# An antibody Fv against a YCII-related domain

The starting design is an antibody Fv set against a YCII-related domain-containing protein from Solirubrobacterales. All structures and binding changes here are computed predictions, not observations.

Target: MPSFLFSFRAPRDYAPTADTRADWNGFFQGLSPHLEDIGNPIFSRQSVGETGGATVLGGYTLINAGSLEEARELAAGCPLVTRGGGVEIGEITPLSEMPGATRAGSQTTTA

Starting design: VH: QVQLVQSGAEVKKPGSSVKVSCKASGYTFSNNVSHWVRQAPGQGLEWIGYIFSIFDSTEYNQKFKDKATITADESTNTAYMELSSLRSEDTAVYYCARKHLGPFYWGQGTLVTVSS VL: DIQMTQSPSTLSASVGDRVTITCSASSSVFAVHWYQQKPGKAPKLLIYTTDKLASGVPARFSGSGSGTEFTLTISSLQPDDFATYYCHQNYNFRWTFGQGTKVEVK

The two are predicted to dock like this:
């Protein structure tokens, strides 16, 4: 079962309210069968290199799904999507499945 | 390592109440979905409810909604379950459980015995 | 709530036997989890998310299934495997368990 990272991208002016808390609660309830790790909010951040943009890192969640498309469909319910933010979704590649990791384990190409 | 440590066994009279604690320890206490499960002697596992404390959200199995009250104290990484109006059929082992990095972790269980 | 039904309720087996336990859900679920429990002890996670082996669980345990039908298999039963087994689902953080399957010595 593939694993995916949901990287939550918040607008810089994002502030929690009673409505946002209710929306997040509902989002995680719908994710519950897929949750590998509910993750954490991120309030303190710094950057090195090129990471800029209109949004900031706001938190993360790890999920299991059958495909990237299913993961995208699950992410569509994220409260940030309608509030100027969104979800950056990455399919997680286990180190054992890295390009060149099998027979040529001593010869590994890293991204 | 994640560990869930529950409070010790309790012997109670019918009509009284009991509060069981479940303290999480280890390298993380970041999410707060704590579940409670009971097992009466010789019986299977019954889900009681959960608390998602970061969102102040609780849900209960309908069977236990007038029996159990689940709370949490984030400052001490501790979840609580209070059982009220105890009856002999409330005699059971009570477990807390939570998910971390895929698997579910369970407390050691707290035996609550209700007898006159 | 989603009902989980295990079969069989009791299973008599000998060391070395292949053991299969089934769990049926009243409606489609994404995944189920499997636990082993011995008398006087907390449930021990064996399989999570249908087919993922928990840390320290022997490879003779495996899980499979989808939709409404799921199985736990023990490929060659060992003396340590005589126990009660439960399946579990977690839709909307609402948990339900199968009624349990006791695997006992023949």

H: and L: mark the binder's heavy and light chains, and target residues have no prefix. Numbering is sequential along each chain.

In CDR-H2, H:F55 lies along a target helix from R21 to F28, while H:F52 touches F28 and I38. CDR-H3 meets the loop from L35 to D37. L:F93 rests where the helix runs into that loop, and L:F30 covers a patch around M1 and P33. Each variant is made from, and compared with, the incumbent, the best design so far.

## The light chain's phenylalanines

Problem: L:F93 sits against F28, Q29, S32 and L35, and its backbone hydrogen-bonds to S32. How does L:F93→N change affinity?

Solution: It is predicted to lower it sharply. No reliable pose emerges, but a small polar amide is probably a poor substitute for a ring beside the hydrophobic F28 and L35.

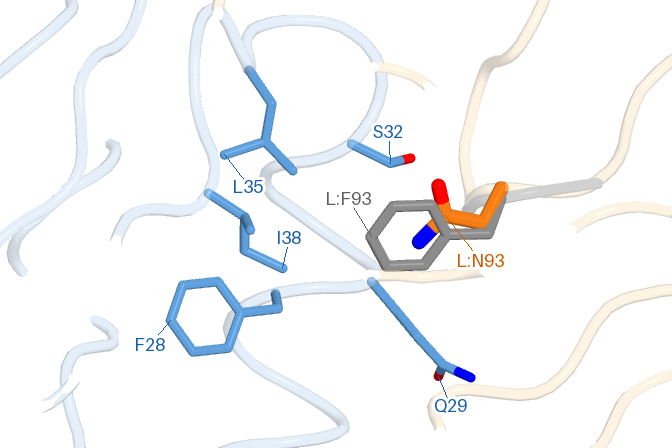
L:F93→N overlaid on the incumbent's pose near F28, Q29, S32 and L35, with the old side chain gray, the new one orange and target residues blue. Here and below, any dashes link polar atoms that lie close in one sampled model; only those that persist from model to model count as bonds in the text.

Problem: L:F30 touches M1, P33, H34 and A65, and L:F93 bridges F28 and L35. How would L:F30→V with L:F93→G change engagement with the target?

Solution: Predicted engagement is far weaker, and the binder cannot be placed with confidence. Removing both rings presumably costs much buried surface, though their shares cannot be separated.

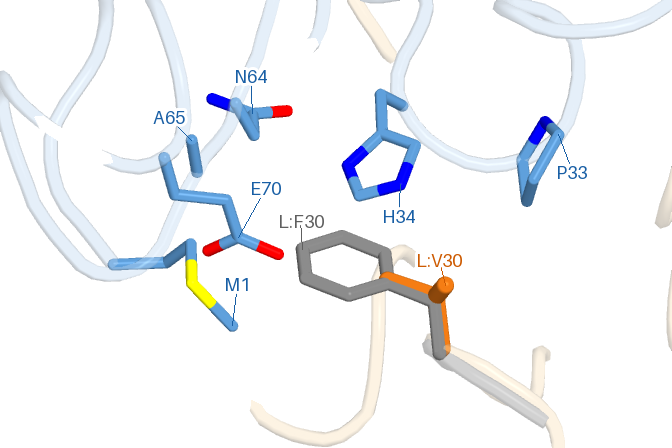
L:F30→V overlaid on the incumbent's pose beside M1, P33, H34 and A65.

## CDR-H3 and the surrounding loops

Problem: H:K99 hydrogen-bonds to the backbone of L35, and H:L101 leans on D37. Should I worry that H:K99→A with H:L101→Y might wreck binding?

Solution: No, binding is predicted to improve, and this variant becomes the incumbent. H:A99 has no lasting contact, H:Y101 only grazes E36 and D37, and L:N90 now nestles against S32. These contacts do not clearly explain the gain.

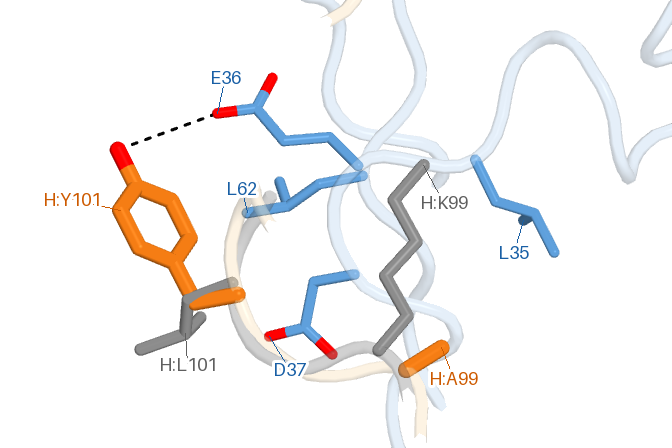
H:K99→A and H:L101→Y beside L35, E36 and D37.

Problem: L:T49 touches M1 and N64, hydrogen-bonding to the latter, while L:Y91 brushes S32. What is the effect of L:T49→S with L:Y91→F?

Solution: Negative, and strongly so in the prediction. Only a methyl and a hydroxyl are removed, and without a dependable pose it is unclear which matters.

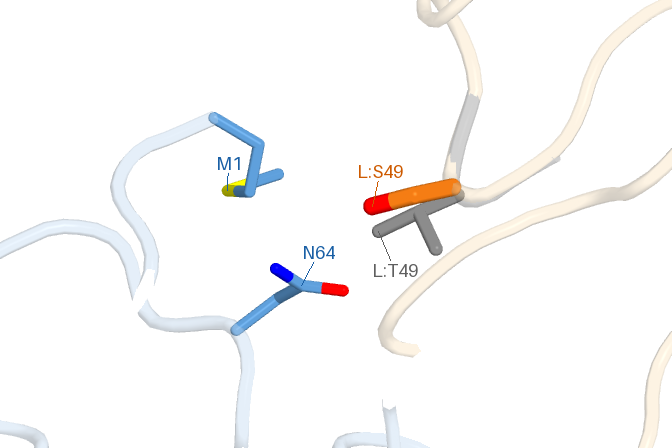
L:T49→S overlaid on the incumbent's pose near M1 and N64.

Problem: H:Y50 hydrogen-bonds to Q29, and L:K52 lies against M1 and bonds to its backbone. Does H:Y50→I with L:K52→R damage the interface?

Solution: Yes, predicted binding suffers badly, with no trustworthy pose. Isoleucine cannot supply the bond to Q29, a plausible cause, although the bulkier arginine may contribute.

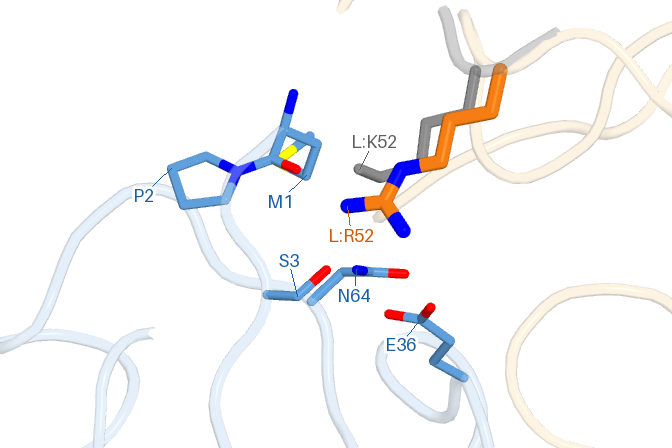
L:K52→R overlaid on the incumbent's pose near M1, E36 and N64.

Problem: H:A99 has no steady partner, and L:T49 contacts M1 and bonds to N64. How does H:A99→K with L:T49→L change affinity?

Solution: It raises predicted affinity, and both mutations are carried forward. The restored lysine bonds to the backbone of L35 and lies against the acidic E36. H:K99 may thus supply the gain, or L:L49 may, since it rests on N64 despite losing the hydrogen bond.

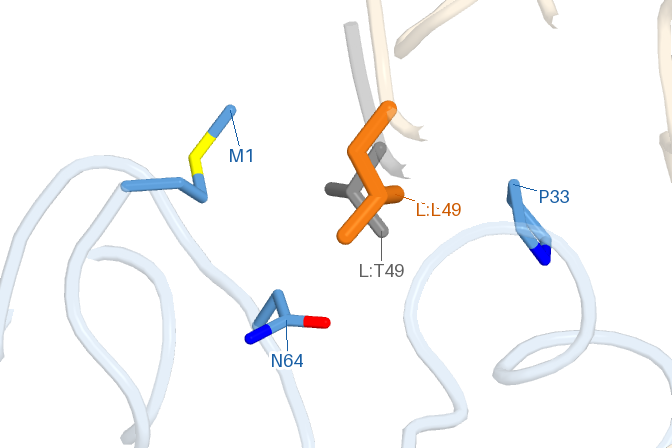
L:T49→L beside M1, P33 and N64.

Problem: H:Y50 bonds to Q29, and H:G102 shares a backbone-to-backbone hydrogen bond with E36. How would H:Y50→T with H:G102→S change engagement?

Solution: Modelled engagement weakens greatly, leaving the pose uncertain. Threonine is probably too short to reach Q29, and serine may crowd or reshape a loop that suits glycine.

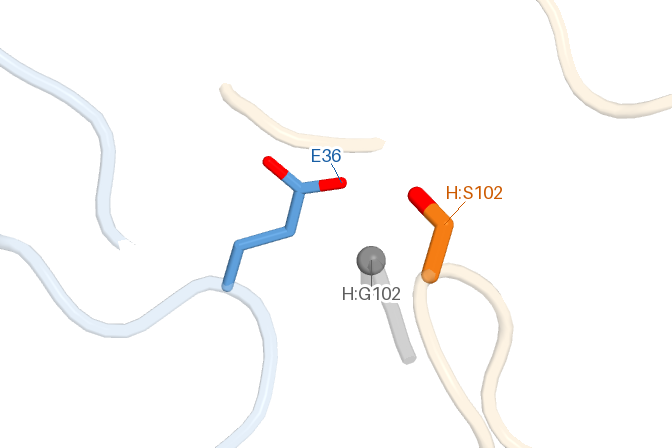
H:G102→S beside E36.

Problem: L:N90 touches S32 and hydrogen-bonds to its backbone. Is L:N90→E cause for worry?

Solution: No, it is predicted to enhance binding and joins the incumbent. Glutamate stays against S32 without the bond. H:K99 now bonds to the S32 backbone, while H:G102 loses its bond to E36. The new negative charge may help position that lysine.

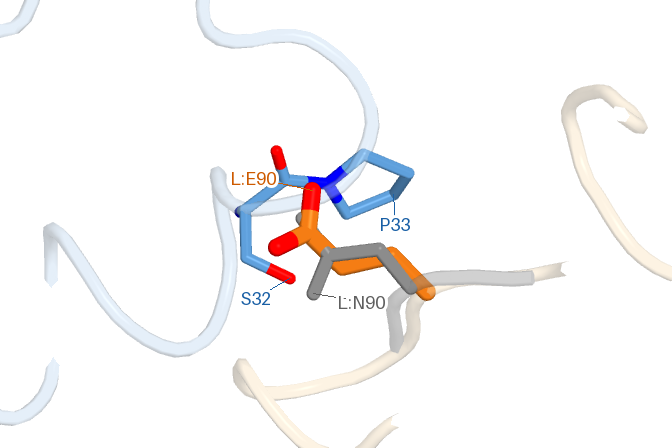
L:N90→E beside S32 and P33.

## CDR-L1 and the patch around P33

Problem: L:F30 covers M1, P33, H34, N64 and A65, while H:F29 has no stable target contact. What does H:F29→I with L:F30→H do to binding?

Solution: Negative is the prediction, so the incumbent stays. Histidine gives up A65 but keeps the other contacts and adds hydrogen bonds to N64, while L:L49 gains E36. Those bonds may not repay the cost of burying a more polar ring. Alternatively, H:I29, still clear of the target, may support its own loop less well.

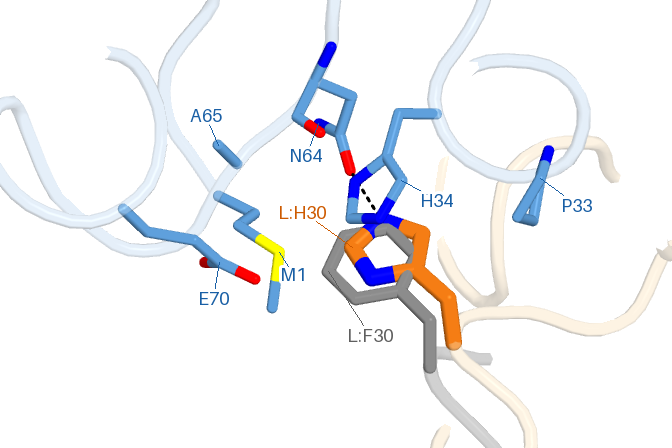
L:F30→H among M1, P33, H34, N64 and A65.

## The heavy chain along the helix and adjoining loop

Problem: H:I54 hydrogen-bonds to R21 through its own backbone. Can you tell me whether H:I54→Y damages the interface?

Solution: Predicted binding holds about level, and the incumbent is kept. Tyrosine retains the bond and reaches P41, and the H:N31 backbone bonds to N40, without evident benefit. A bond made by the backbone probably leaves the side chain free to vary.

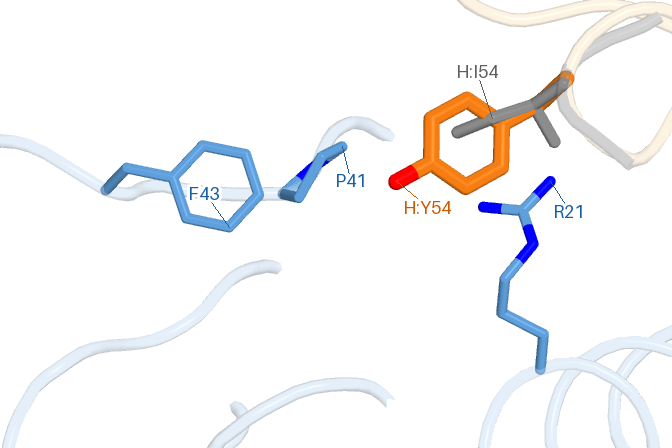
H:I54→Y near R21, P41 and F43.

Problem: H:F55 spans R21, W24, N25 and F28, while H:S30 skims D37 and N40. How does H:S30→L with H:F55→Q change affinity?

Solution: Computed affinity falls steeply. H:Q55 keeps only N25, H:L30 grazes N40, and H:I54 loses its bond to R21, among other shifts. A flexible polar side chain probably cannot replace a flat ring against W24 and F28.

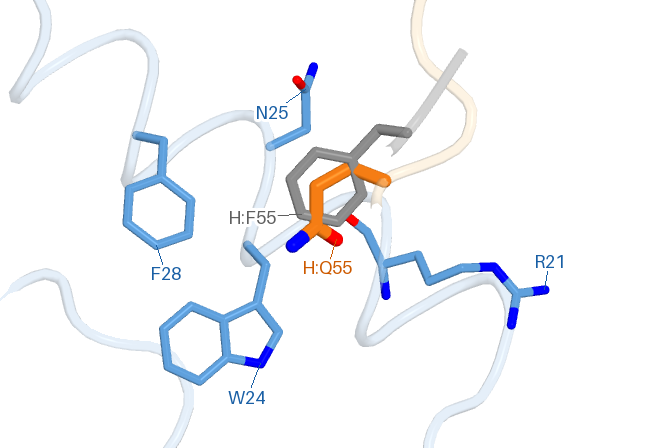
H:F55→Q beside R21, W24, N25 and F28.

Problem: H:N32 lightly touches I38, and H:F55 covers the helix from R21 to F28. How would H:N32→L with H:F55→V change engagement?

Solution: It is expected to weaken it severely. H:L32 still only brushes I38, and H:V55 reaches just N25. The bonds from H:I54 to R21 and H:Y101 to D37 disappear, though H:G102 regains E36. Valine is hydrophobic, so size and shape seem to matter here too.

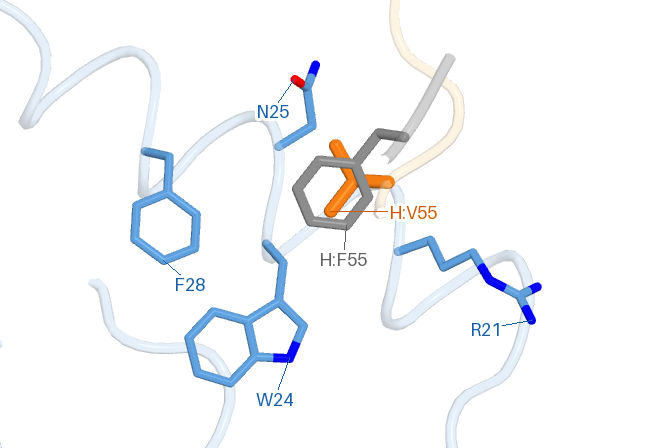
H:F55→V beside R21, W24, N25 and F28.

Problem: H:F52 rests on F28 and I38, and the H:I54 backbone bonds to R21. Should I fear for binding with H:F52→L and H:I54→G?

Solution: Yes, it is predicted to become far worse. Leucine keeps F28 but misses I38, glycine has no steady contact, and H:F55 slips off N25. New CDR-H1 contacts with N40 do not make up the loss. A smaller side chain and a more flexible backbone may together loosen CDR-H2.

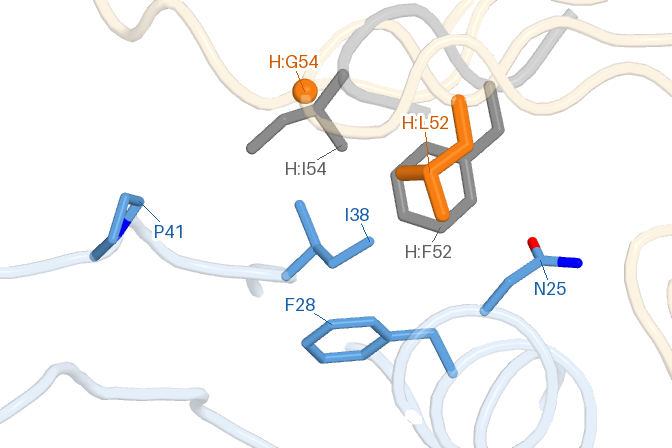
H:F52→L and H:I54→G near N25, F28, I38 and P41.

Problem: H:F29 has no lasting target contact, and H:F52 links F28 and I38. What is the effect of H:F29→D with H:F52→I?

Solution: Negative, as modelled. H:D29 just reaches N40, H:I52 merely skims N25 and I38, and H:I54 loses its bond to R21. Branched isoleucine apparently cannot fill the ring's place against F28, though the new charge in CDR-H1 could also hurt.

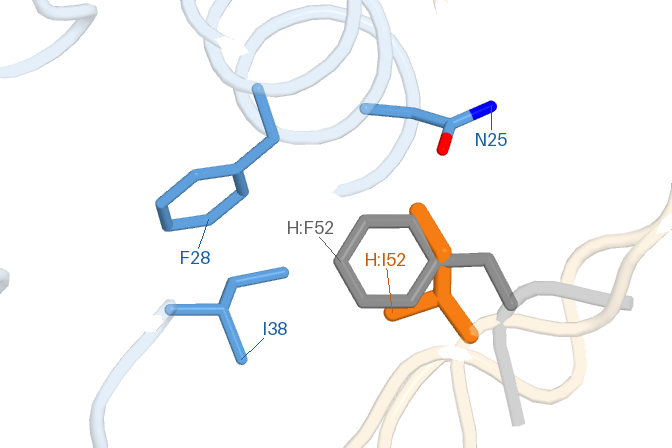
H:F52→I beside N25, F28 and I38.

Problem: H:I54 bonds to R21, while H:Y101 pairs backbones with E36 and both touches and hydrogen-bonds to D37. Does H:I54→Q with H:Y101→G harm the interface?

Solution: No, binding is predicted to hold, and the incumbent stays. H:Q54 grazes R21 and P41, and H:G101 keeps the E36 bond while losing D37. This suggests that the backbone matters more than the ring at H:101.

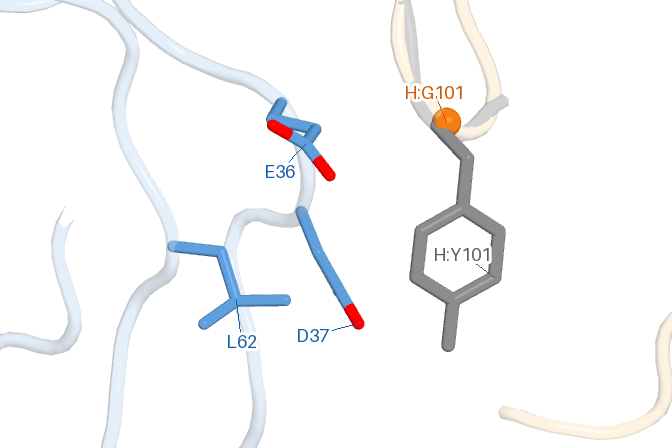
H:Y101→G near E36, D37 and L62.

Problem: H:F52 lies on F28 and I38, and H:F29 lacks a steady target partner. How does H:F29→L with H:F52→P change affinity?

Solution: It lowers predicted affinity greatly. Neither new residue holds a contact, and both H:I54 and H:F55 lose R21. Proline removes the aromatic surface and probably distorts the loop as well.

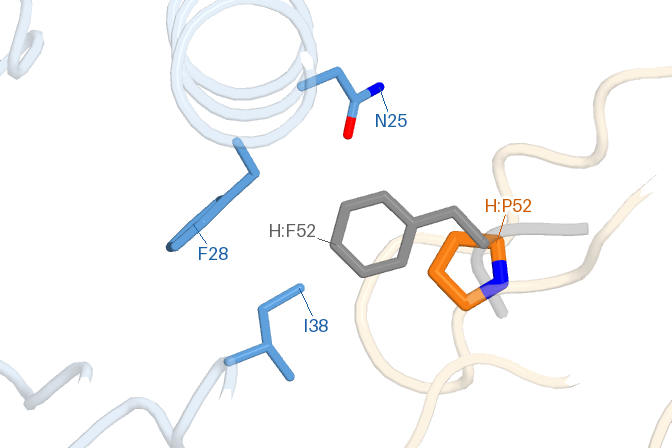
H:F52→P beside N25, F28 and I38.

Problem: H:F55 covers R21, W24, N25 and F28, while L:N92 brushes Q29, G30 and S32. How would H:F55→P with L:N92→V change engagement?

Solution: Computed engagement is much weaker, and no convincing pose remains. Losing the ring is the likelier cause, given the other variants at H:55, but valine's part is not isolated.

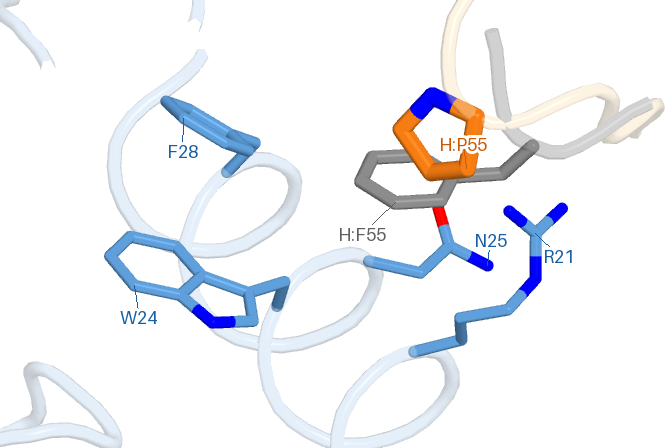
H:F55→P overlaid on the incumbent's pose near R21, W24, N25 and F28.

Problem: H:K99 bonds to the backbones of S32 and L35, and H:Y101 to E36 and D37. Should I worry about H:K99→L with H:Y101→G?

Solution: No, predicted binding is about the same, and the incumbent is retained. H:L99 settles against L35 and E36, H:G101 keeps the backbone bond to E36, and H:N31 gains one to N40. Leucine's packing may offset the lost lysine bonds.

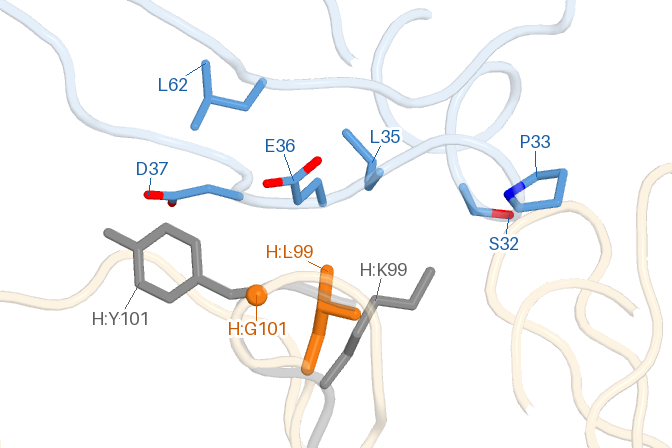
H:K99→L and H:Y101→G near S32, L35, E36 and D37.

## The whole interface

The best design carries H:L101→Y, L:T49→L and L:N90→E, with H:K99 back as it began. It is predicted to bind far better than the start, and its interface is modelled with confidence.

Final design: VH: QVQLVQSGAEVKKPGSSVKVSCKASGYTFSNNVSHWVRQAPGQGLEWIGYIFSIFDSTEYNQKFKDKATITADESTNTAYMELSSLRSEDTAVYYCARKHYGPFYWGQGTLVTVSS VL: DIQMTQSPSTLSASVGDRVTITCSASSSVFAVHWYQQKPGKAPKLLIYLTDKLASGVPARFSGSGSGTEFTLTISSLQPDDFATYYCHQEYNFRWTFGQGTKVEVK

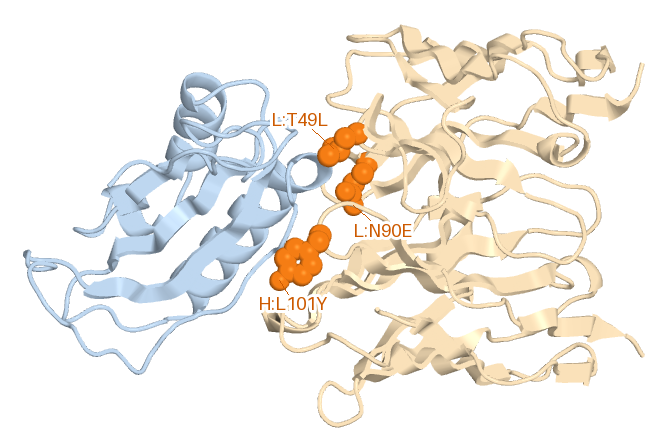
The final complex, with the target pale blue, the binder pale orange and side chains that differ from the start as orange spheres.

The predictions favor aromatic rings gathered around the target's F28: H:F55 along the helix, H:F52 reaching I38, and L:F93 reaching L35. Every variant that puts a smaller aliphatic residue, a polar one, glycine or proline at these positions fares worse, although only L:F93 is changed alone. They also favor keeping L:F30 over P33 and H34, H:Y50 within bonding reach of Q29, and glycine at H:102, all on the evidence of paired mutations.

Around that core, the predictions favor glutamate at L:90 beside S32, the only gain traced to a single mutation, and leucine at L:49 against N64 in company with H:K99. There is more freedom at H:54, H:99 and H:101, where quite different side chains leave predicted binding level. The trade to avoid is giving up a well-packed ring for polar contacts at the edge.